# Reading a minibinder's interface with a winged helix-turn-helix regulator

The target is a winged helix-turn-helix transcriptional regulator from Pseudomonadota, and the binder is a 74-residue, three-helix minibinder.

Target sequence: MADVYQALSSSVRRDILALLKMQDLSAGDIAEQLDVGRSTLSGHLNVLKSADLVATQRQGTTIMYSLKTSVVEDVLNQLYSLFAKDTKE

Starting design: SRAEIERFLRAIARATGEDPDEFVDAVLMAVYRENVRENGSEDIDDVYETIAEIFGFLFDNFGEEFIRRLRAAA

Backbone model:
């Protein structure tokens, strides 16, 4: 559980997830859109994969990354319940 | 605010069956270590700011769609 918060602590990793929300992308596509070096990006993607926030699929010689929403939805469900209580006073 | 963020974290811990105090400490430490590694910051106020940014990111990017699906499923 704390692994999710570690993974989301980086603004770069949050930017990656925002891109993947829009469409599945290769590491090269992500690097180009965020103007981030490939070695740095590889480390970020490994952290996201380890936290179960992204999935990978090999397409020939290319690995495609996709967003996994199940962990995010669990967090939001818990937070949304708290917001509903706060707005009621 | 710090108190509001800790309230959110404790609510998450209770929903998952974890001890609220232990979970808050684990999250604070995880974010703190990342801030030191990535930003060179040892400031605890930056830790709380980062957690607020995480929550904002989740609501901004996933909150409306999640709520829409929840209402459709009900």

All structures and effects here come from computational prediction, and real binding may differ.

Binder helix 1 lies against target Q78, L79, L82 and F83. Helix 2 covers the target's N-terminal residues and forms a salt bridge with target R13. Helix 3 runs from target Y5, L8 and S9 past R14 and L17 to V72 and L76. Each candidate edits the working design, the best binder so far.

## The aromatic face of helix 3

The first candidate combines V36I, I44L, F55L and F62Y. Binder F55 rests on target Y5 and L79, and F62 on target K21, L67, V72 and L76; the other two have no stable contact. Predicted affinity falls relative to the working design. L55 loses both partners and Y62 loses target L67, so poorer hydrophobic packing may be responsible.

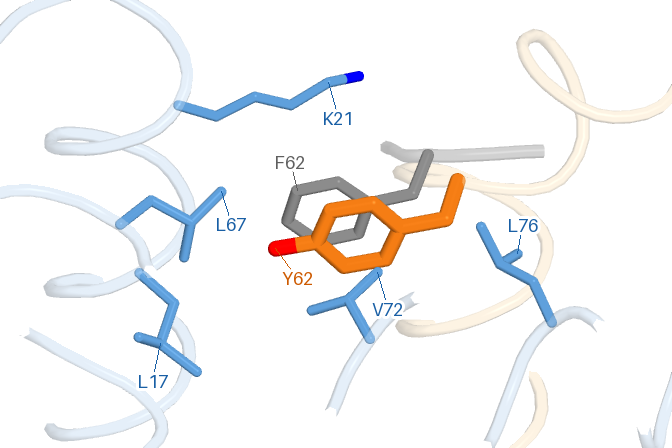
F62Y beside target K21, L67, V72 and L76, with the old side chain gray, the new one orange and target residues blue. Here and below, any dashes link polar atoms that lie close in one sampled model; a bond that most other predictions lack is treated as absent in the text.

I67Y replaces a residue with no lasting target contact. The modelled binder is about as sticky as before. The tyrosine reaches target Y80, evidently to little effect, and the edit is not kept.

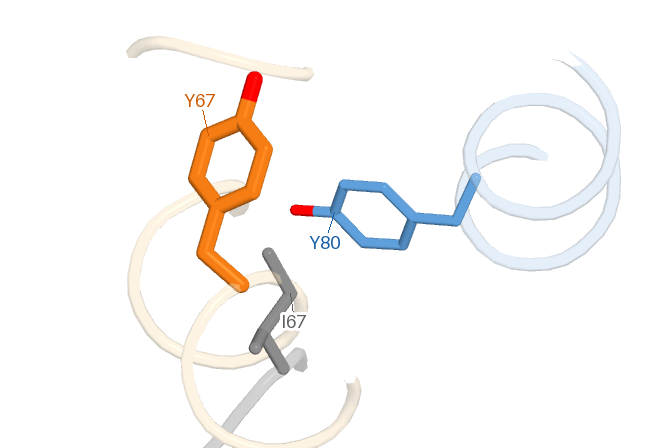
I67Y with target Y80.

Next come F23I, F57M, E65F and F66Q. F23 touches target M1 and Y5, F57 target R14 and L17, and F66 target L76, while E65 has no steady partner. Binding is predicted to be reduced. M57 keeps its partners, but I23 loses target Y5 and Q66 lets go of target L76. Giving up these aromatic contacts plausibly costs buried surface.

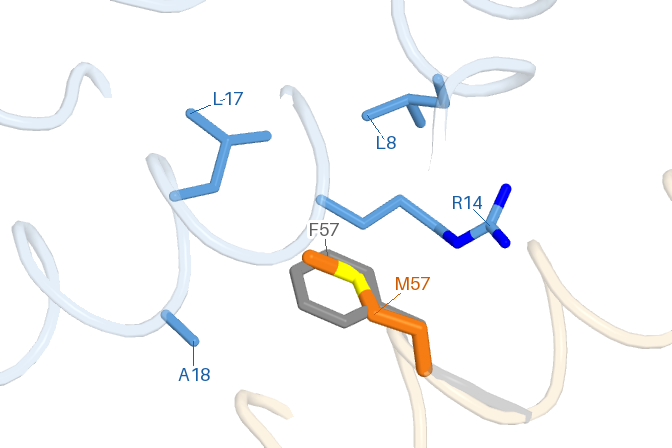
F57M among target L8, R14, L17 and A18.

F55L and F62Y return, now with I67L. The two phenylalanines pack around target Y5, L79 and V72, and I67 makes no firm contact. Computed affinity drops. This time Y62 retains every partner, while L55 only grazes target Y5 and L67 of the binder stays unengaged. That casts suspicion on the smaller side chain at 55, although it is never tested alone.

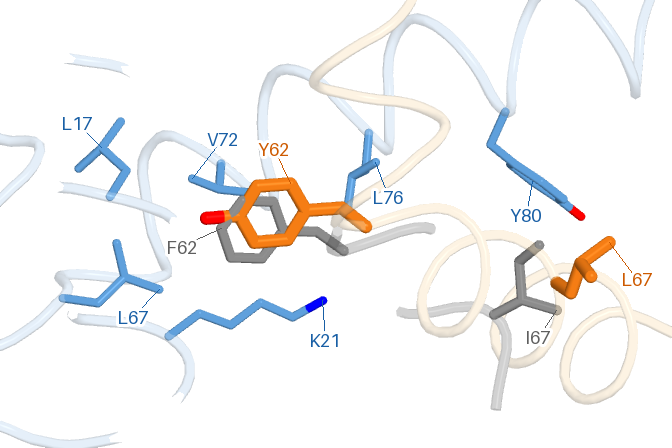
F62Y and I67L near target K21, L67, V72, L76 and Y80.

## Around target S9, R13 and R14

E34D shortens an acid that touches target S9 and pairs with target R13. The binder is expected to be no more or less sticky. Aspartate preserves both interactions, suggesting that either length serves. The working design stays as it is.

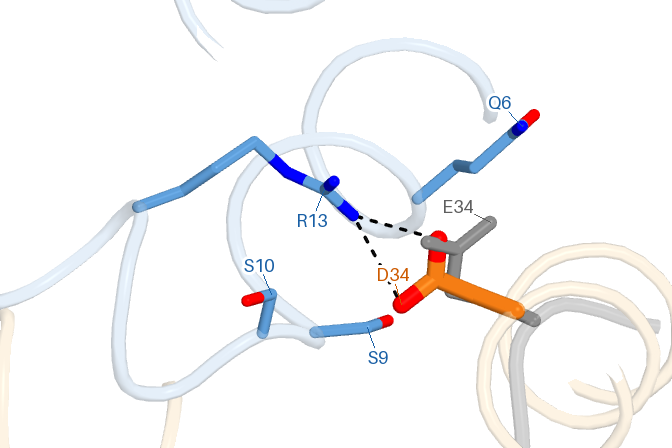
E34D beside target Q6, S9, S10 and R13.

V31M, E38Q and F57A arrive together. V31 sits on target Y5, E38 brushes target R13 and H44, and F57 covers target R14 and L17. Predicted binding is greatly reduced. No reliable pose emerges, so contacts cannot be read; removing the ring at 57 and crowding target Y5 are both possible causes.

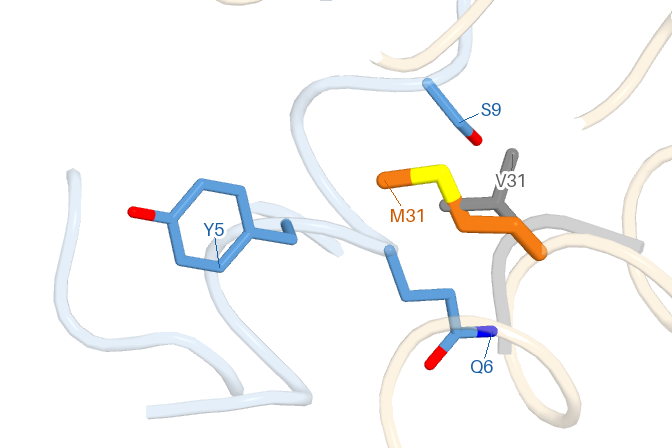
V31M with target Y5, Q6 and S9.

D46L changes a helix 3 residue that has no stable target contact. Modelled affinity stays level. Leucine finds no partner either, as one might expect away from the interface, and it is not retained.

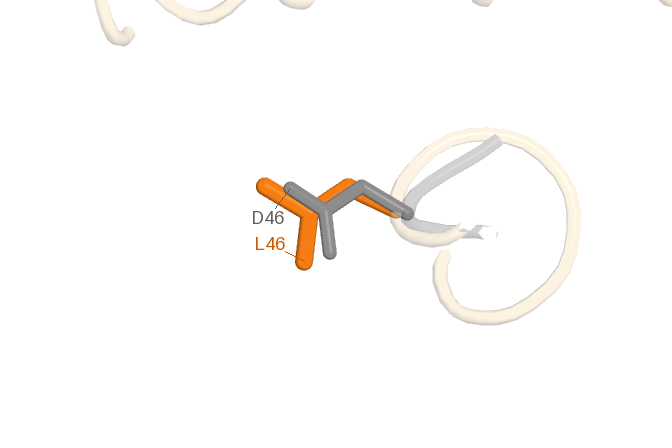
D46L, with no target residue near enough to draw.

The next candidate carries E4I, E34D, E53Q and I67Y. E34 and E53 form salt bridges with target R13 and R14 respectively; E4 and I67 have no steady partners. The prediction is a much stickier binder, and all four edits enter the working design. D34 keeps its bridge and adds target Q6, Q53 hydrogen-bonds to target R14, and I4 and Y67 make no stable contact. Elsewhere, A11 meets target L82 and A30 meets target A2. Since E34D and I67Y were each neutral alone, the gain may come from the other two edits or from the combination.

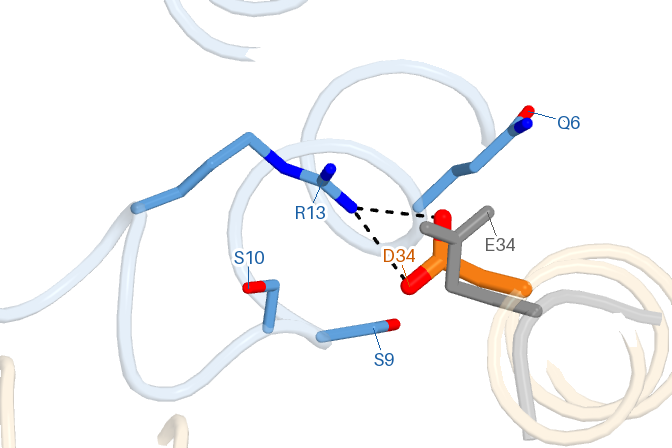
E34D with target Q6, S9, S10 and R13.

## The far end of helix 3 and the edge of helix 2

Consider E38M, F59V, F62Y and L70K. E38 skims target R13 and H44, F59 lies on target L76, L79 and F83, F62 on target L67 and V72, and L70 on target Y80. Binding is computed to weaken. Y62 gains a hydrogen bond to the backbone of target L17, and K70 one to target N77, but V59 scarcely reaches target L76 and M38 remains marginal. The new polar bonds probably fail to repay the lost hydrophobic packing.

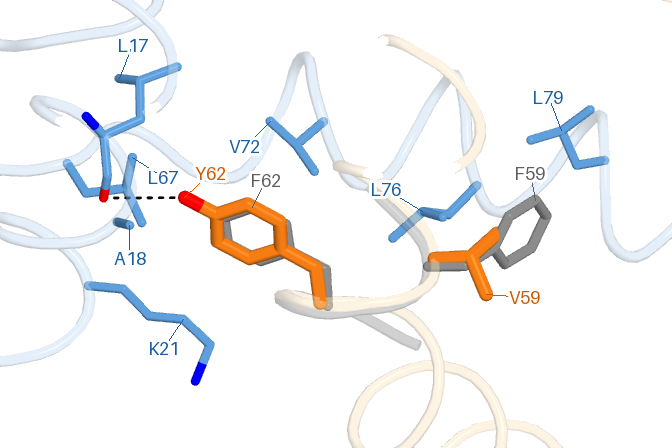
F62Y and F59V near target L17, K21, L67, V72, L76 and L79.

R33E reverses the charge of a residue without a steady target contact. Predicted affinity rises, and the edit is carried forward. E33 hydrogen-bonds to target Q6, and A30 gains a backbone hydrogen bond to the same residue. These bonds may explain the gain, helped perhaps by less positive charge near target R13, although binder R37 now lies close to that arginine.

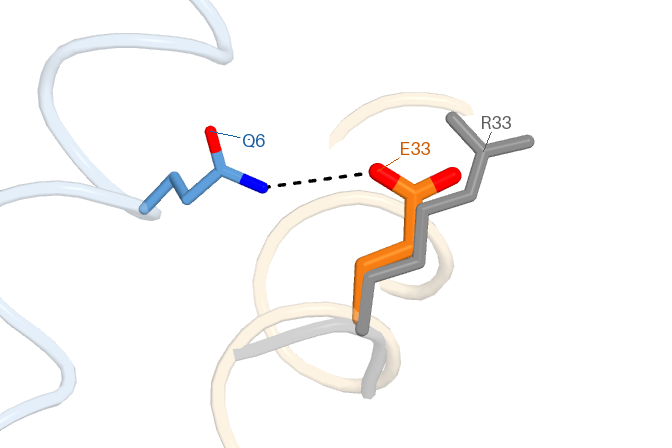
R33E with target Q6.

## The hydrophobic core of the interface

I54Y alters the residue nestled against target Y5, L8 and S9. The modelled binder becomes far less sticky. No trustworthy pose remains. Because this edit stands alone, the loss belongs to position 54, where tyrosine is probably too bulky.

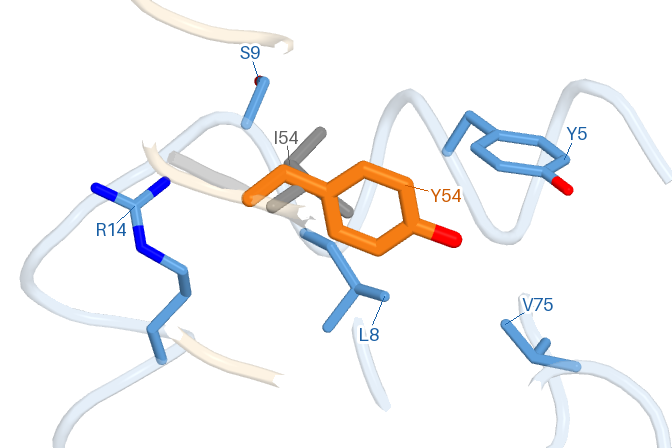
I54Y among target Y5, L8, S9, R14 and V75.

E18M, F62R and F66L follow. E18, in a loop, just reaches target M1; F62 touches target K21, L67 and V72, and F66 target L76. Binding is expected to decline. M18 settles on target M1, but R62 moves to target Y80 and L66 to target Y80 and F83, while helix 1 loses some contacts. The binder seems to shift, perhaps because arginine suits the largely nonpolar site at 62 poorly.

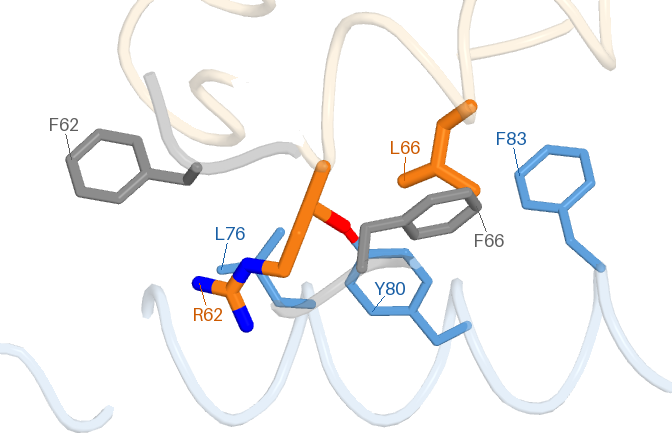
F66L and F62R with target L76, Y80 and F83, the old binder overlaid on the new pose.

Now take R7D, A11M, L58F and F66Q. R7 pairs with target D86, A11 touches target L82, L58 meets target L8, V72 and V75, and F66 rests on target L76. Computed affinity falls. M11 keeps its partner and F58 adds target L76 and L79, but D7 forfeits the salt bridge and Q66 makes only glancing contacts. Those losses, or crowding by F58, could outweigh the extra packing.

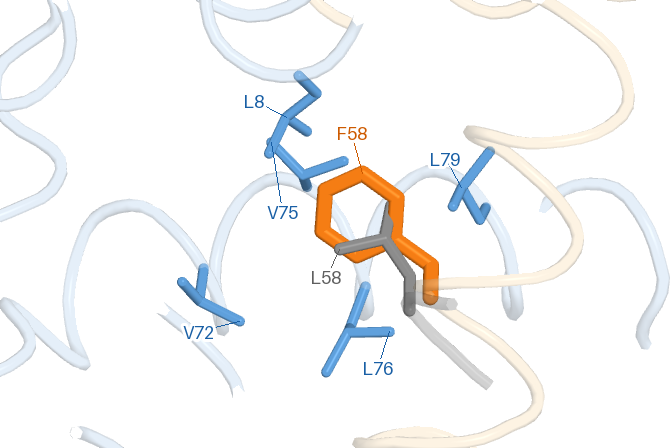
L58F among target L8, V72, V75, L76 and L79.

## Helix 1 and the patch at target R14

F8Y, F57I and A73M are tried together. F8 lies on target L79, L82 and F83, F57 on target R14 and L17, and A73 has no stable contact. The binder is predicted to be much less sticky. Without a dependable pose, we can only suspect the hydroxyl placed in a greasy patch or the lost ring at 57.

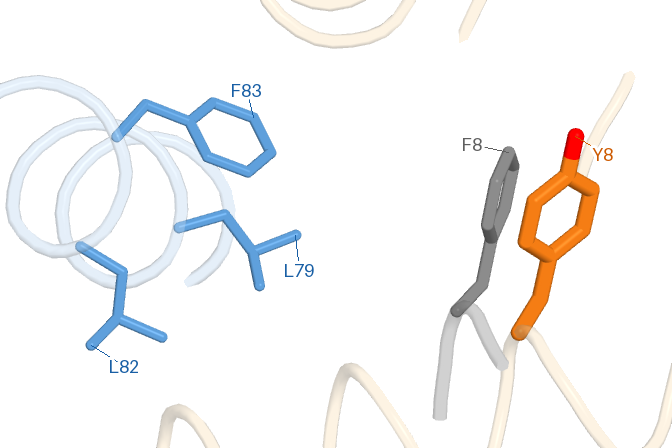
F8Y with target L79, L82 and F83.

Of the positions changed by A3R, T16S and D25A, only T16 steadily touches the target, at Q78. Modelled binding improves, and all three join the working design. S16 only brushes target Q78, and the other two still have no partner. The contacts do not explain this gain.

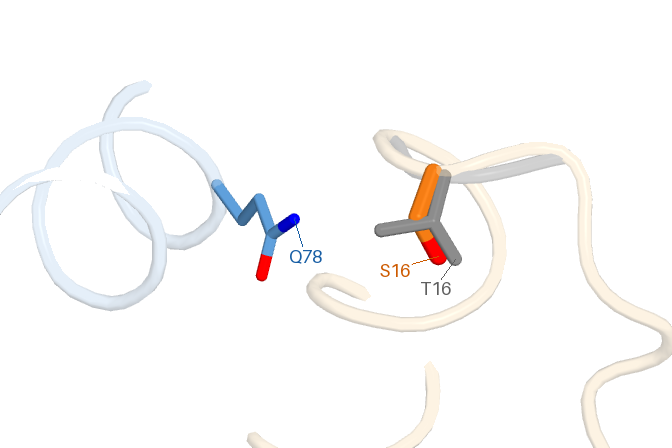
T16S with target Q78.

F23M, Q53N and F57N change residues that respectively cover target M1 and Y5, hydrogen-bond to target R14, and pack on target R14 and L17. Predicted affinity falls sharply. M23 loses target Y5, N53 loses the hydrogen bond, and N57 loses target L17. The replacements seem unable to reach or cover the same surface.

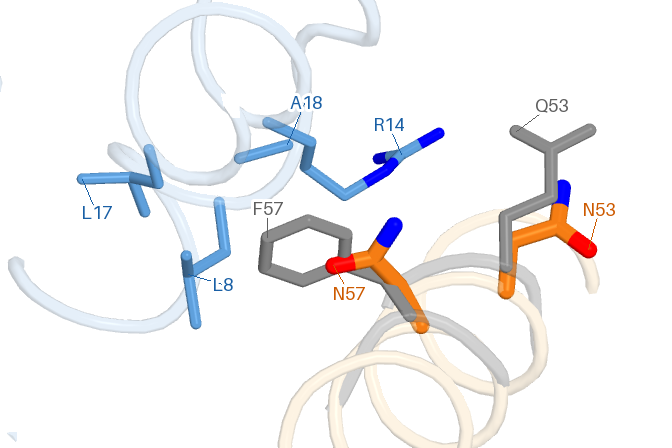
F57N and Q53N near target L8, R14, L17 and A18.

## What this target wants

The best design carries A3R, E4I, T16S, D25A, R33E, E34D, E53Q and I67Y. It has a confidently modelled interface and is predicted to bind far better than the start.

Final design: SRRIIERFLRAIARASGEDPDEFVAAVLMAVYEDNVRENGSEDIDDVYETIAQIFGFLFDNFGEEFYRRLRAAA

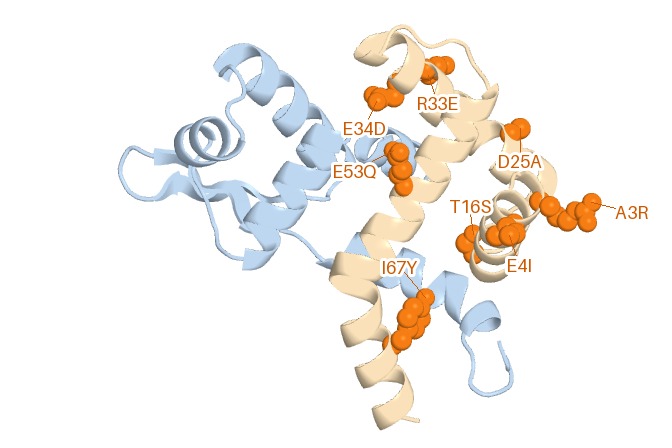
The final complex, target pale blue and binder pale orange, with side chains that differ from the start as orange spheres.

The predictions favor keeping the hydrophobic face intact. Binder F8 covers target L79, L82 and F83; F23, V31 and F55 surround target Y5; F57 lies on target R14 and L17; and L58, F59, F62 and F66 face the region of target V72 to L79. Every candidate that replaced one of these phenylalanines fared worse, though always with other edits present. The clearest single warning is at 54, where isoleucine fits and tyrosine appears not to.

At the polar rim, the predictions favor an acid at 34 for target R13, glutamine at 53 for target R14 (seen only in combination), and glutamate at 33 near target Q6, although its hydrogen bond is not steady in the final model. They argue against shrinking the aromatic side chains, making them polar, or trading their packing for a few new hydrogen bonds.